The starting design is a nanobody that sits against NifZ from Magnetospirillum gryphiswaldense, with its long CDR3 loop spread over the target's strands and neighbouring loops. The structures described here are models, and every effect on binding comes from a calculation rather than a laboratory measurement.

The target, possibly a single domain of the protein: MVEAEASELYGPPAFEPGEKVHSIREIRNDGTYPGLAMGEFLIHRGDVGYVKSVGTYLNRFYVYAIDFVDRGMLVGMRTHEIESLEQPQ

The starting nanobody, numbered sequentially rather than by an antibody scheme: DVQLVESGGGLVQPGGSLRLSCAASGRTFSDRYMGWFRQAPGKAREFVVAISPSGNTGDAVSLEGRFTISRDNAKNTVYLQINSLRPEDTAVYYCASADNKFNRIESDEDMYEYWGQGTLVTVSS

Predicted starting complex, target first:
Amino acid sequence: MVEAEASELYGPPAFEPGEKVHSIREIRNDGTYPGLAMGEFLIHRGDVGYVKSVGTYLNRFYVYAIDFVDRGMLVGMRTHEIESLEQPQ
Amino acid sequence: DVQLVESGGGLVQPGGSLRLSCAASGRTFSDRYMGWFRQAPGKAREFVVAISPSGNTGDAVSLEGRFTISRDNAKNTVYLQINSLRPEDTAVYYCASADNKFNRIESDEDMYEYWGQGTLVTVSS
Repeated sequence: MVEAEASELYGPPAFEPGEKVHSIREIRNDGTYPGLAMGEFLIHRGDVGYVKSVGTYLNRFYVYAIDFVDRGMLVGMRTHEIESLEQPQ
Repeated sequence: DVQLVESGGGLVQPGGSLRLSCAASGRTFSDRYMGWFRQAPGKAREFVVAISPSGNTGDAVSLEGRFTISRDNAKNTVYLQINSLRPEDTAVYYCASADNKFNRIESDEDMYEYWGQGTLVTVSS
């Protein structure tokens, strides 16, 4: 079953609270992030942040609440959207 | 639980237009991302267009703006307007719904929680 094979929850989170990461994608506000106009950059590629917490979505995916400290933003990110700056590779 | 039911599919001539509807039942329609996907015979299902809770829309670039999504929160209904229909638009069209967790329109079908059964659009050659 594709759902069972695709679940990230069969293993531990790739990133832990407090871990330094950076975004590997660009995100613009679609109007749902408060305090920014629609179309403004929410996250630039390369923005640095720290994992504040780890949650789940659809019982399949980890969701990382990333505190992008230089921008003052807390944004939910998927595993493949960020990379660790503390771990090799 | 959210149930999604598409309607409005059928046989149309090239160059024509068609409007599909997706009636949603269940909780909190207005707070969800709503999207349309399609699957042509023998092909993978592909993203067409989606609309955020705030009304922002995003579509697949290859579709050249011929597909317009809208929503009517009073009727719990999402629409897909398809203009300038072409034979390659022949597909089963699916309505889907995603949570408002990521502040962005998502084209990855795996991020959509609820799905309709689909409605067939056939464009005659």

In CDR3, Phe102 lies against the target's Tyr57, Val63, Gly76 and Arg78, while Arg104 forms a salt bridge with the target's Glu81. The binder's Glu106 and Asp108 pair with Arg78. From CDR1 and CDR2, Tyr33, Ser54 and Asn56 meet the target loop around Asp30. Each trial is compared with the baseline, the best design up to that point, and all swaps are in the binder.

The first trial changes tyrosine 33 to proline, asparagine 56 to serine and isoleucine 105 to leucine, which is predicted to diminish binding. The variant cannot be placed reliably on the target. Tyr33 had hydrogen-bonded to the target's Asp30 and Thr32, something a proline side chain cannot do. Asn56 and Ile105 also touched Asp30, so all three swaps disturb one patch and none can be singled out.

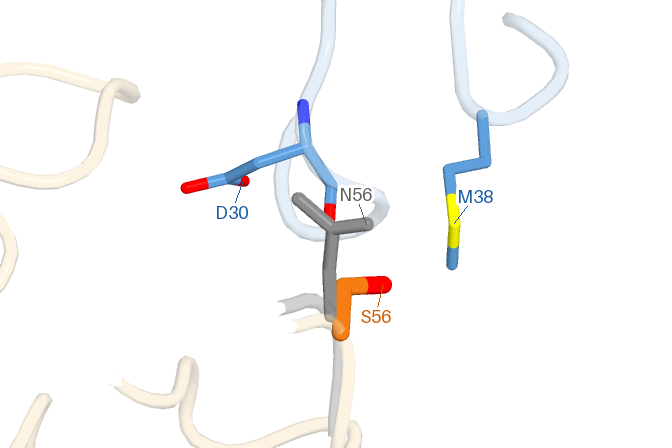
Asparagine 56 to serine is overlaid on the earlier pose near target Asp30 and Met38, with the old side chain gray, the new one orange and target residues blue. Each close-up shows one of several predicted models, with close polar atoms joined by dashes; some don't hold up in repeat predictions, and the text doesn't count them.

Trial 2 swaps threonine 57 to glycine, in CDR2, and is predicted to boost binding. Neither residue holds a steady contact, but the binder shifts. Its Phe102 gains a backbone hydrogen bond with the target's Gly76, Ala60 settles against Met38, and Asn103 packs against Thr32, while Tyr33 and Ser54 lose their hydrogen bonds to the Asp30 loop. Glycine's backbone freedom may permit this new seating. The variant becomes the baseline.

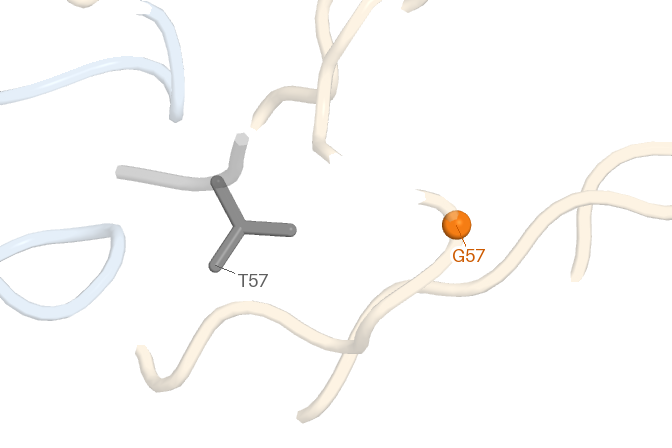
Threonine 57 to glycine is shown on the new pose, with no target residue near enough to draw.

In trial 3, glutamate 106 to isoleucine brings a predicted boost in binding. In the shifted pose, this CDR3 glutamate no longer pairs with the target's Arg78 and sits near the similarly charged Glu81. Isoleucine only grazes the target's Tyr57, so relief of repulsion is a likelier explanation than its own packing. Nearby, the binder's Phe102 reaches Met77 and Asp108 pairs with Arg25. The swap is carried forward.

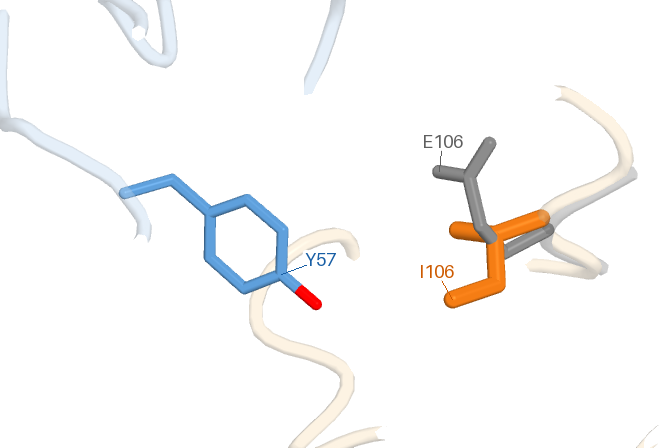
Glutamate 106 to isoleucine appears beside target Tyr57.

Trial 4, phenylalanine 102 to serine, leaves predicted binding essentially unchanged. The ring's packing against the target's Tyr57, Val63, Gly76, Met77 and Arg78 disappears, yet the backbone hydrogen bond to Gly76 survives. The main chain may matter more here than the extensive side-chain contact suggests. The baseline keeps phenylalanine.

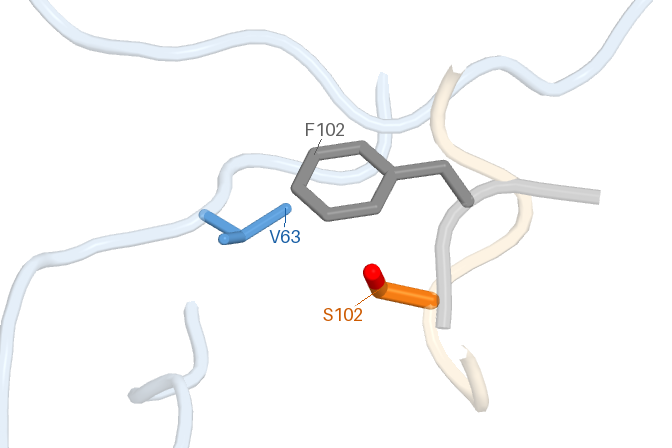
Phenylalanine 102 to serine is shown on the variant's pose beside target Val63.

Trial 5 combines glycine 57 to glutamine, phenylalanine 102 to leucine and aspartate 110 to tyrosine, and is predicted to diminish binding. Gln57 only brushes the target. Leu102 keeps the bond to the target's Gly76 but covers less surface than the ring. Tyr110 packs against the target's Ala4, Glu5 and Phe61, giving up aspartate's salt bridge with Arg78. Since serine was tolerated at 102, the other swaps are plausible culprits, though neither is isolated.

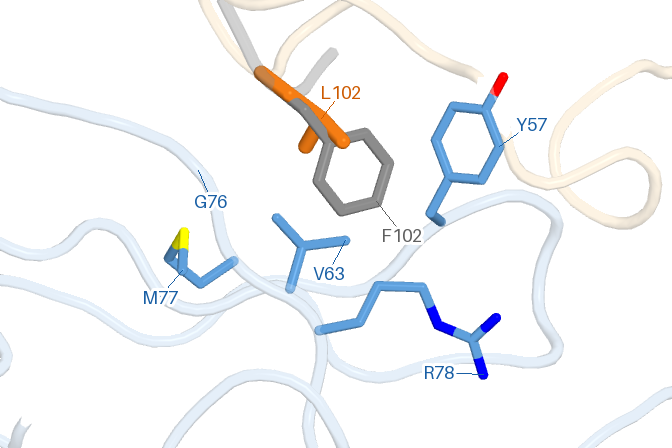
Phenylalanine 102 to leucine is drawn with target Tyr57, Val63, Gly76, Met77 and Arg78.

In trial 6, glycine 57 to threonine, asparagine 103 to aspartate and arginine 104 to isoleucine are together predicted to diminish binding sharply. No dependable pose emerges. Arg104 had packed against the target's Ile27 and Val75, hydrogen-bonded to the Gly76 backbone and paired with Glu81. Isoleucine offers neither that reach nor that charge. The trial also undoes the helpful glycine and puts an acid beside the target's Thr32, so the loss may have several sources.

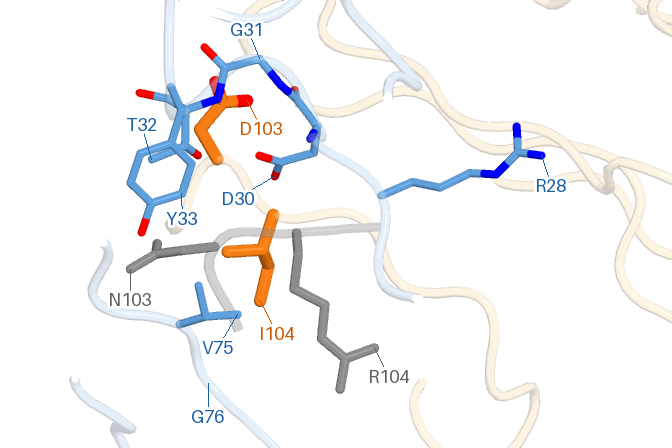
Arginine 104 to isoleucine and asparagine 103 to aspartate are overlaid on the earlier pose near target Asp30, Thr32, Val75 and Gly76.

Isoleucine 105 to lysine, in trial 7, is predicted to diminish binding. Isoleucine had packed against the target's Arg28 and Asp30, with a backbone hydrogen bond to Arg28. Lysine keeps only a faint touch on Asp30, and as the pose moves, the binder's Phe102 leaves Met77 and Arg78. Although an acid is nearby, no salt bridge forms; the site seems better suited to a compact, nonpolar side chain.

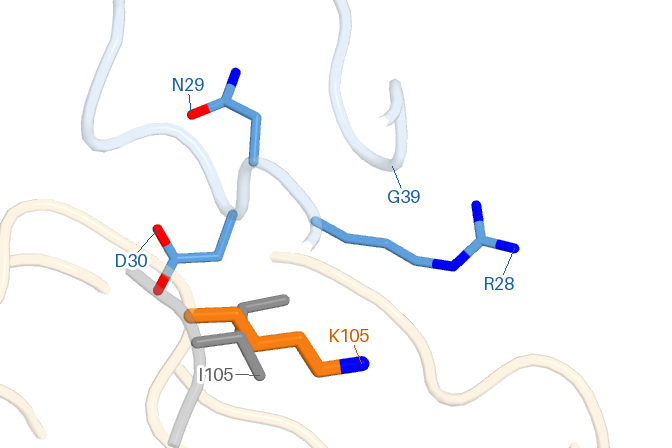
Isoleucine 105 to lysine is shown with target Arg28, Asn29, Asp30 and Gly39.

Trial 8 turns aspartate 110 to asparagine, and binding is expected to diminish. The amide still rests on the target's Phe61 and gains a hydrogen bond to Glu5, but the salt bridge with Arg78 is gone. The binder's Asp108 also parts from Arg25. Because the two side chains are nearly the same shape, the missing charge is the likely cause.

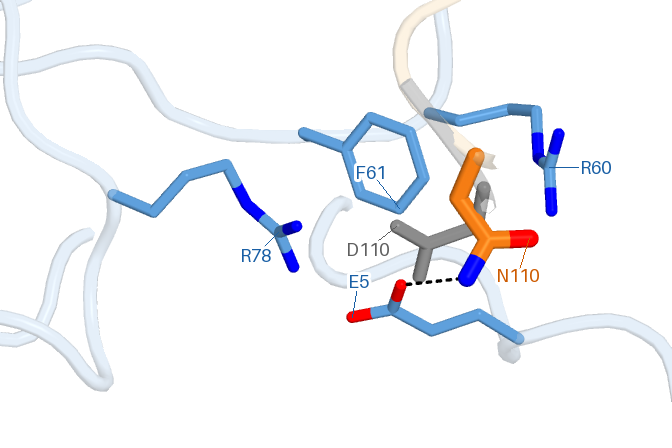
Aspartate 110 to asparagine is drawn among target Glu5, Arg60, Phe61 and Arg78.

Trial 9 takes phenylalanine 102 to isoleucine and is predicted to diminish binding. Isoleucine packs against the target's Val63 and Gly76 but loses the backbone hydrogen bond that serine and leucine both preserved. Lost bulk alone cannot explain this, since serine is smaller still. Branching close to the main chain may hinder its approach to the target strand.

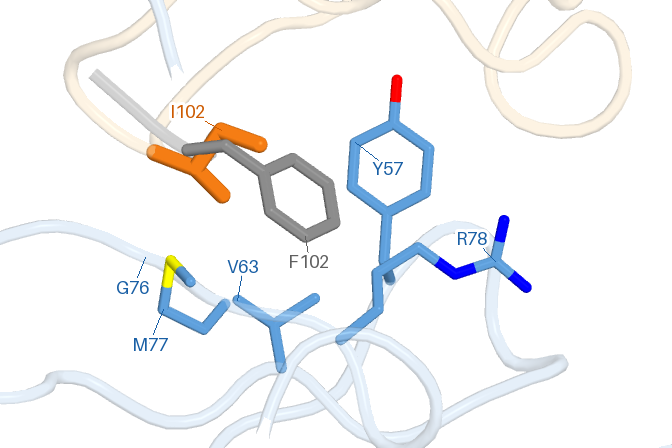
Phenylalanine 102 to isoleucine appears with target Tyr57, Val63, Gly76, Met77 and Arg78.

For trial 10, tyrosine 33 to phenylalanine, arginine 104 to histidine and aspartate 108 to leucine are predicted to diminish binding greatly. The models give no trustworthy placement. Histidine is shorter than arginine and mostly neutral, a poor partner for the target's Glu81, and leucine cannot replace Asp108's salt bridges with Arg25 and Arg78. The binder's Tyr33 was making little contact, so the charge losses look more suspect, without being separable.

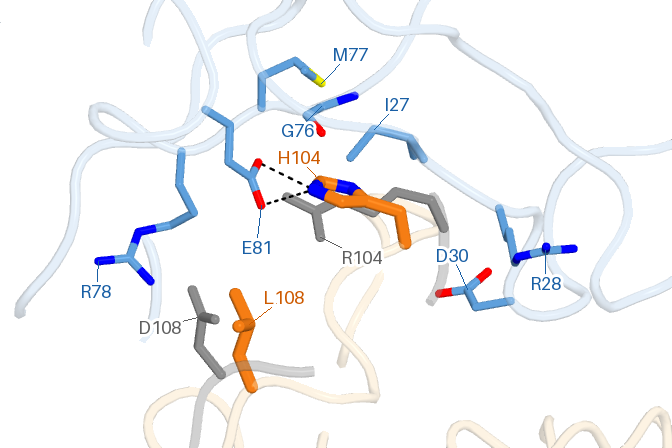
Arginine 104 to histidine and aspartate 108 to leucine are shown with target residues including Ile27, Gly76, Arg78 and Glu81.

Trial 11, glycine 58 to aspartate, has no appreciable effect on predicted binding. This CDR2 glycine only skimmed the target's Gly39, and aspartate finds no lasting partner. The binder's Ser52 gains a hydrogen bond to the Asp30 backbone without evident benefit. Position 58 seems peripheral, and the baseline stands.

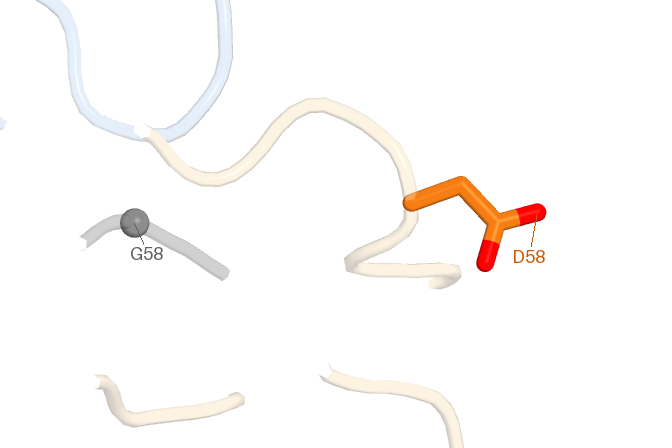
Glycine 58 to aspartate is shown on the variant's pose, with no target residue within drawing range.

Trial 12 joins arginine 104 to valine, isoleucine 105 to threonine and methionine 111 to isoleucine, and is predicted to diminish binding steeply. Val104 loses the bonds to the target's Glu81 and Gly76, and Thr105 loses the backbone bond to Arg28. Ile111 holds on to the target's Tyr57 but no longer reaches Arg78. The binder shifts, drawing Phe102 away from Gly76, Met77 and Arg78. Shortening or reshaping these side chains together appears to unseat CDR3.

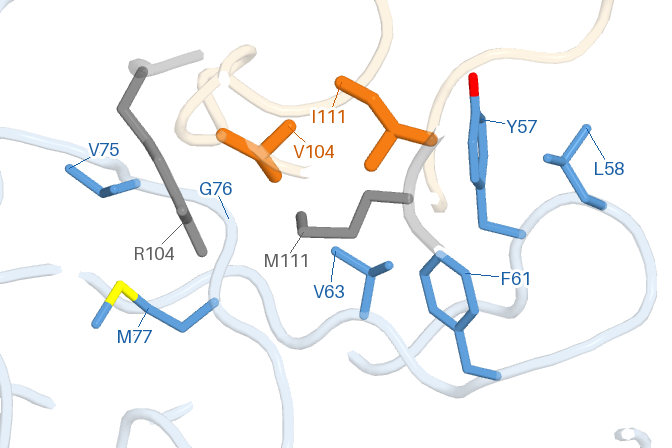
Arginine 104 to valine and methionine 111 to isoleucine are drawn with target residues including Tyr57, Phe61, Val63 and Gly76.

In trial 13, tyrosine 33 to tryptophan is predicted to diminish binding. The larger CDR1 ring packs against the target's Asp30, which tyrosine hardly reached in the baseline. Meanwhile the binder's Asn103 moves from the target's Thr32 to the target's own Tyr33. The added bulk may displace its neighbour, but these contacts do not clearly explain the loss.

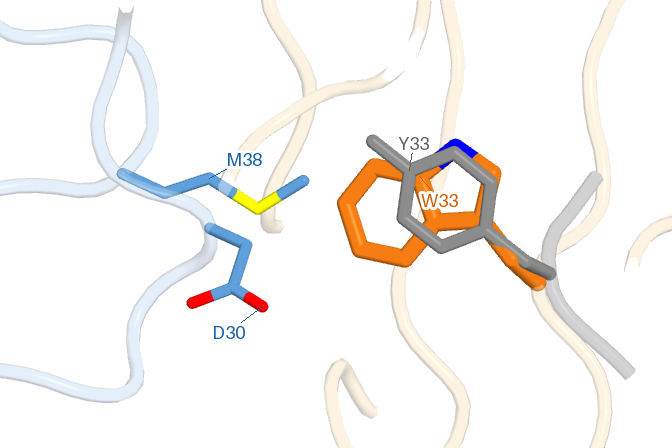
Tyrosine 33 to tryptophan is shown near target Asp30 and Met38.

Trial 14 introduces glycine 57 to aspartate, isoleucine 105 to arginine and aspartate 110 to glutamate, with binding predicted to diminish markedly. The complex has no convincing pose. Arginine at 105 echoes the lysine swap, bringing a long, positive side chain toward the target's Arg28. Position 57 also loses its flexibility, and glutamate at 110 keeps its charge but changes its reach toward Arg78. Any of these could contribute.

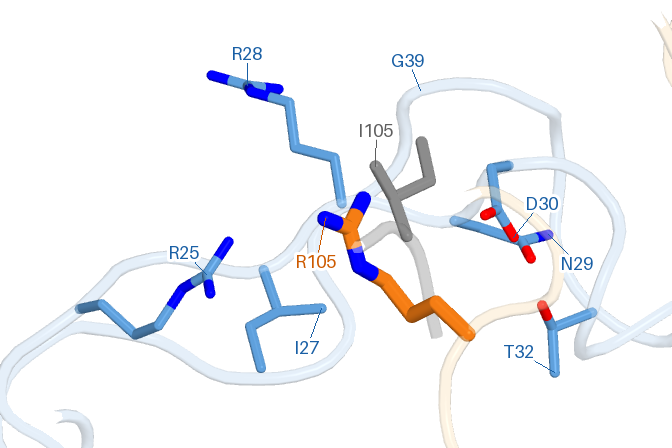
Isoleucine 105 to arginine is drawn with target residues including Arg25, Ile27, Arg28 and Asp30.

Asparagine 56 to glycine, arginine 104 to leucine and glutamate 113 to aspartate make up trial 15, which is predicted to diminish binding severely. Again the placement is unreliable. Asn56 had rested on the target's Gly31 and Met38, and Glu113 on Leu58; both replacements are shorter. Leucine might mimic arginine's nonpolar stem, but not its charged tip. Each Arg104 replacement so far accompanies a large drop, always alongside other swaps.

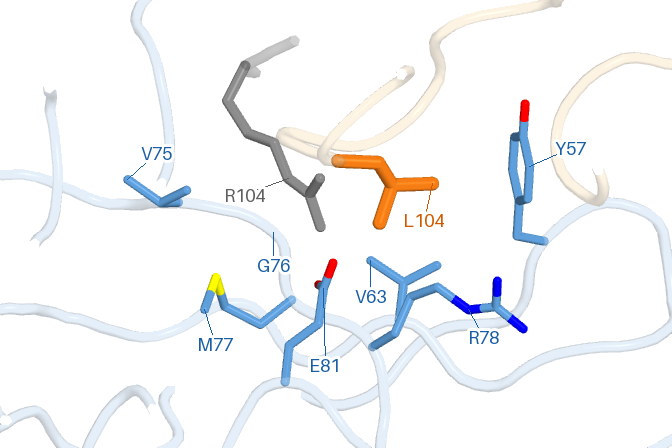
Arginine 104 to leucine is overlaid on the earlier pose near target residues including Val75, Gly76 and Glu81.

With aspartate 99 to tryptophan in trial 16, predicted binding stays about level. This CDR3 position hydrogen-bonds to the target's Tyr57 through its backbone, which tryptophan does equally well, and that probably explains the tolerance. The binder's Asn100 adds a hydrogen bond to Asp30, but the baseline is retained.

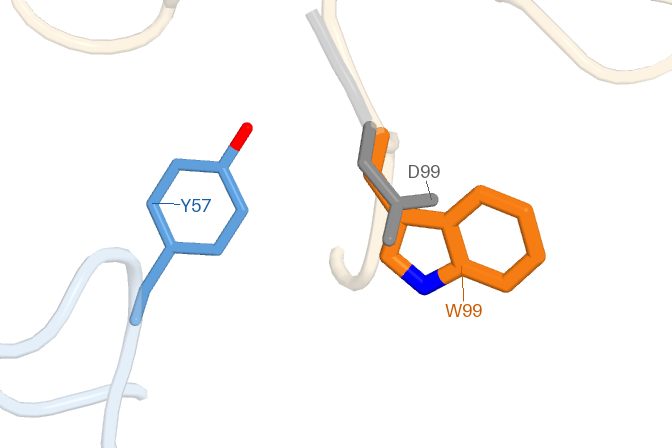
Aspartate 99 to tryptophan appears beside target Tyr57.

Trial 17 changes serine 52 to threonine, serine 54 to asparagine and asparagine 56 to glutamine, all in CDR2, and is predicted to boost binding. Thr52 packs against the target's Asp30, which serine only grazed. Asn54, like its predecessor, has no steady contact, and Gln56 rests more lightly on Gly31 and Met38. Threonine's extra methyl group may help, but the gain belongs to the set. It comes despite the binder's Asp108 losing its salt bridge with Arg25, and all three swaps are kept.

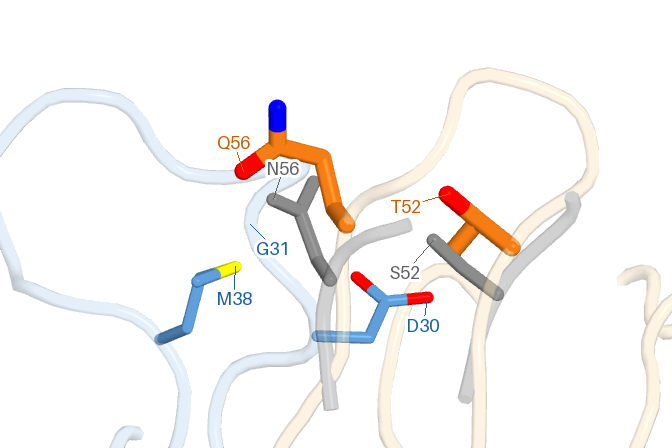
Asparagine 56 to glutamine and serine 52 to threonine are shown with target Asp30, Gly31 and Met38.

This variant is the best overall, carrying Thr52, Asn54, Gln56, Gly57 and Ile106. It is predicted to bind far better than the starting design, though its modelled interface is only moderately certain.

Its sequence is: DVQLVESGGGLVQPGGSLRLSCAASGRTFSDRYMGWFRQAPGKAREFVVAITPNGQGGDAVSLEGRFTISRDNAKNTVYLQINSLRPEDTAVYYCASADNKFNRIISDEDMYEYWGQGTLVTVSS

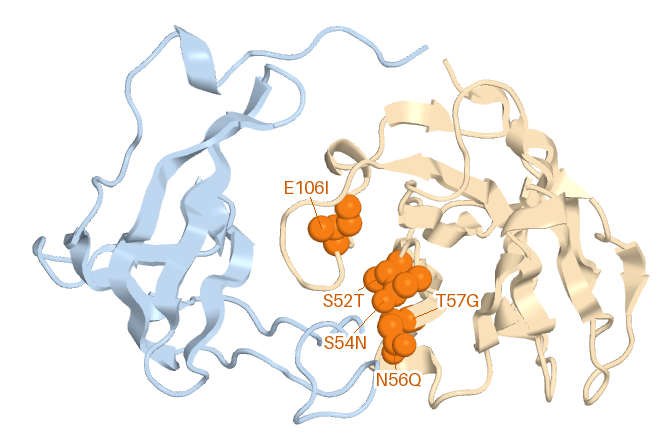
The final complex has the target in pale blue, the binder in pale orange and the changed side chains as orange spheres.

Against NifZ, the predictions favor an interface carried by CDR3. They favor arginine at binder position 104, spanning the target's Ile27, Val75, Gly76 and Glu81, although it was never changed alone. Position 105 suits isoleucine against the Arg28 to Asp30 loop, and position 102 suits a residue that preserves the backbone bond to Gly76, with phenylalanine and serine faring alike. Aspartates at 108 and 110 complement the target's Arg78, with the clearer evidence at 110, while Met111 links Tyr57 and Arg78. In CDR2, the models prefer glycine at 57 and the combination of Thr52, Asn54 and Gln56.

The same predictions argue against an acid at binder position 106 near the target's Glu81, a long positive side chain at 105, a neutral amide at 110, isoleucine at 102 and tryptophan at 33. They favor matched charges and undisturbed backbone hydrogen bonds over simply adding bulk.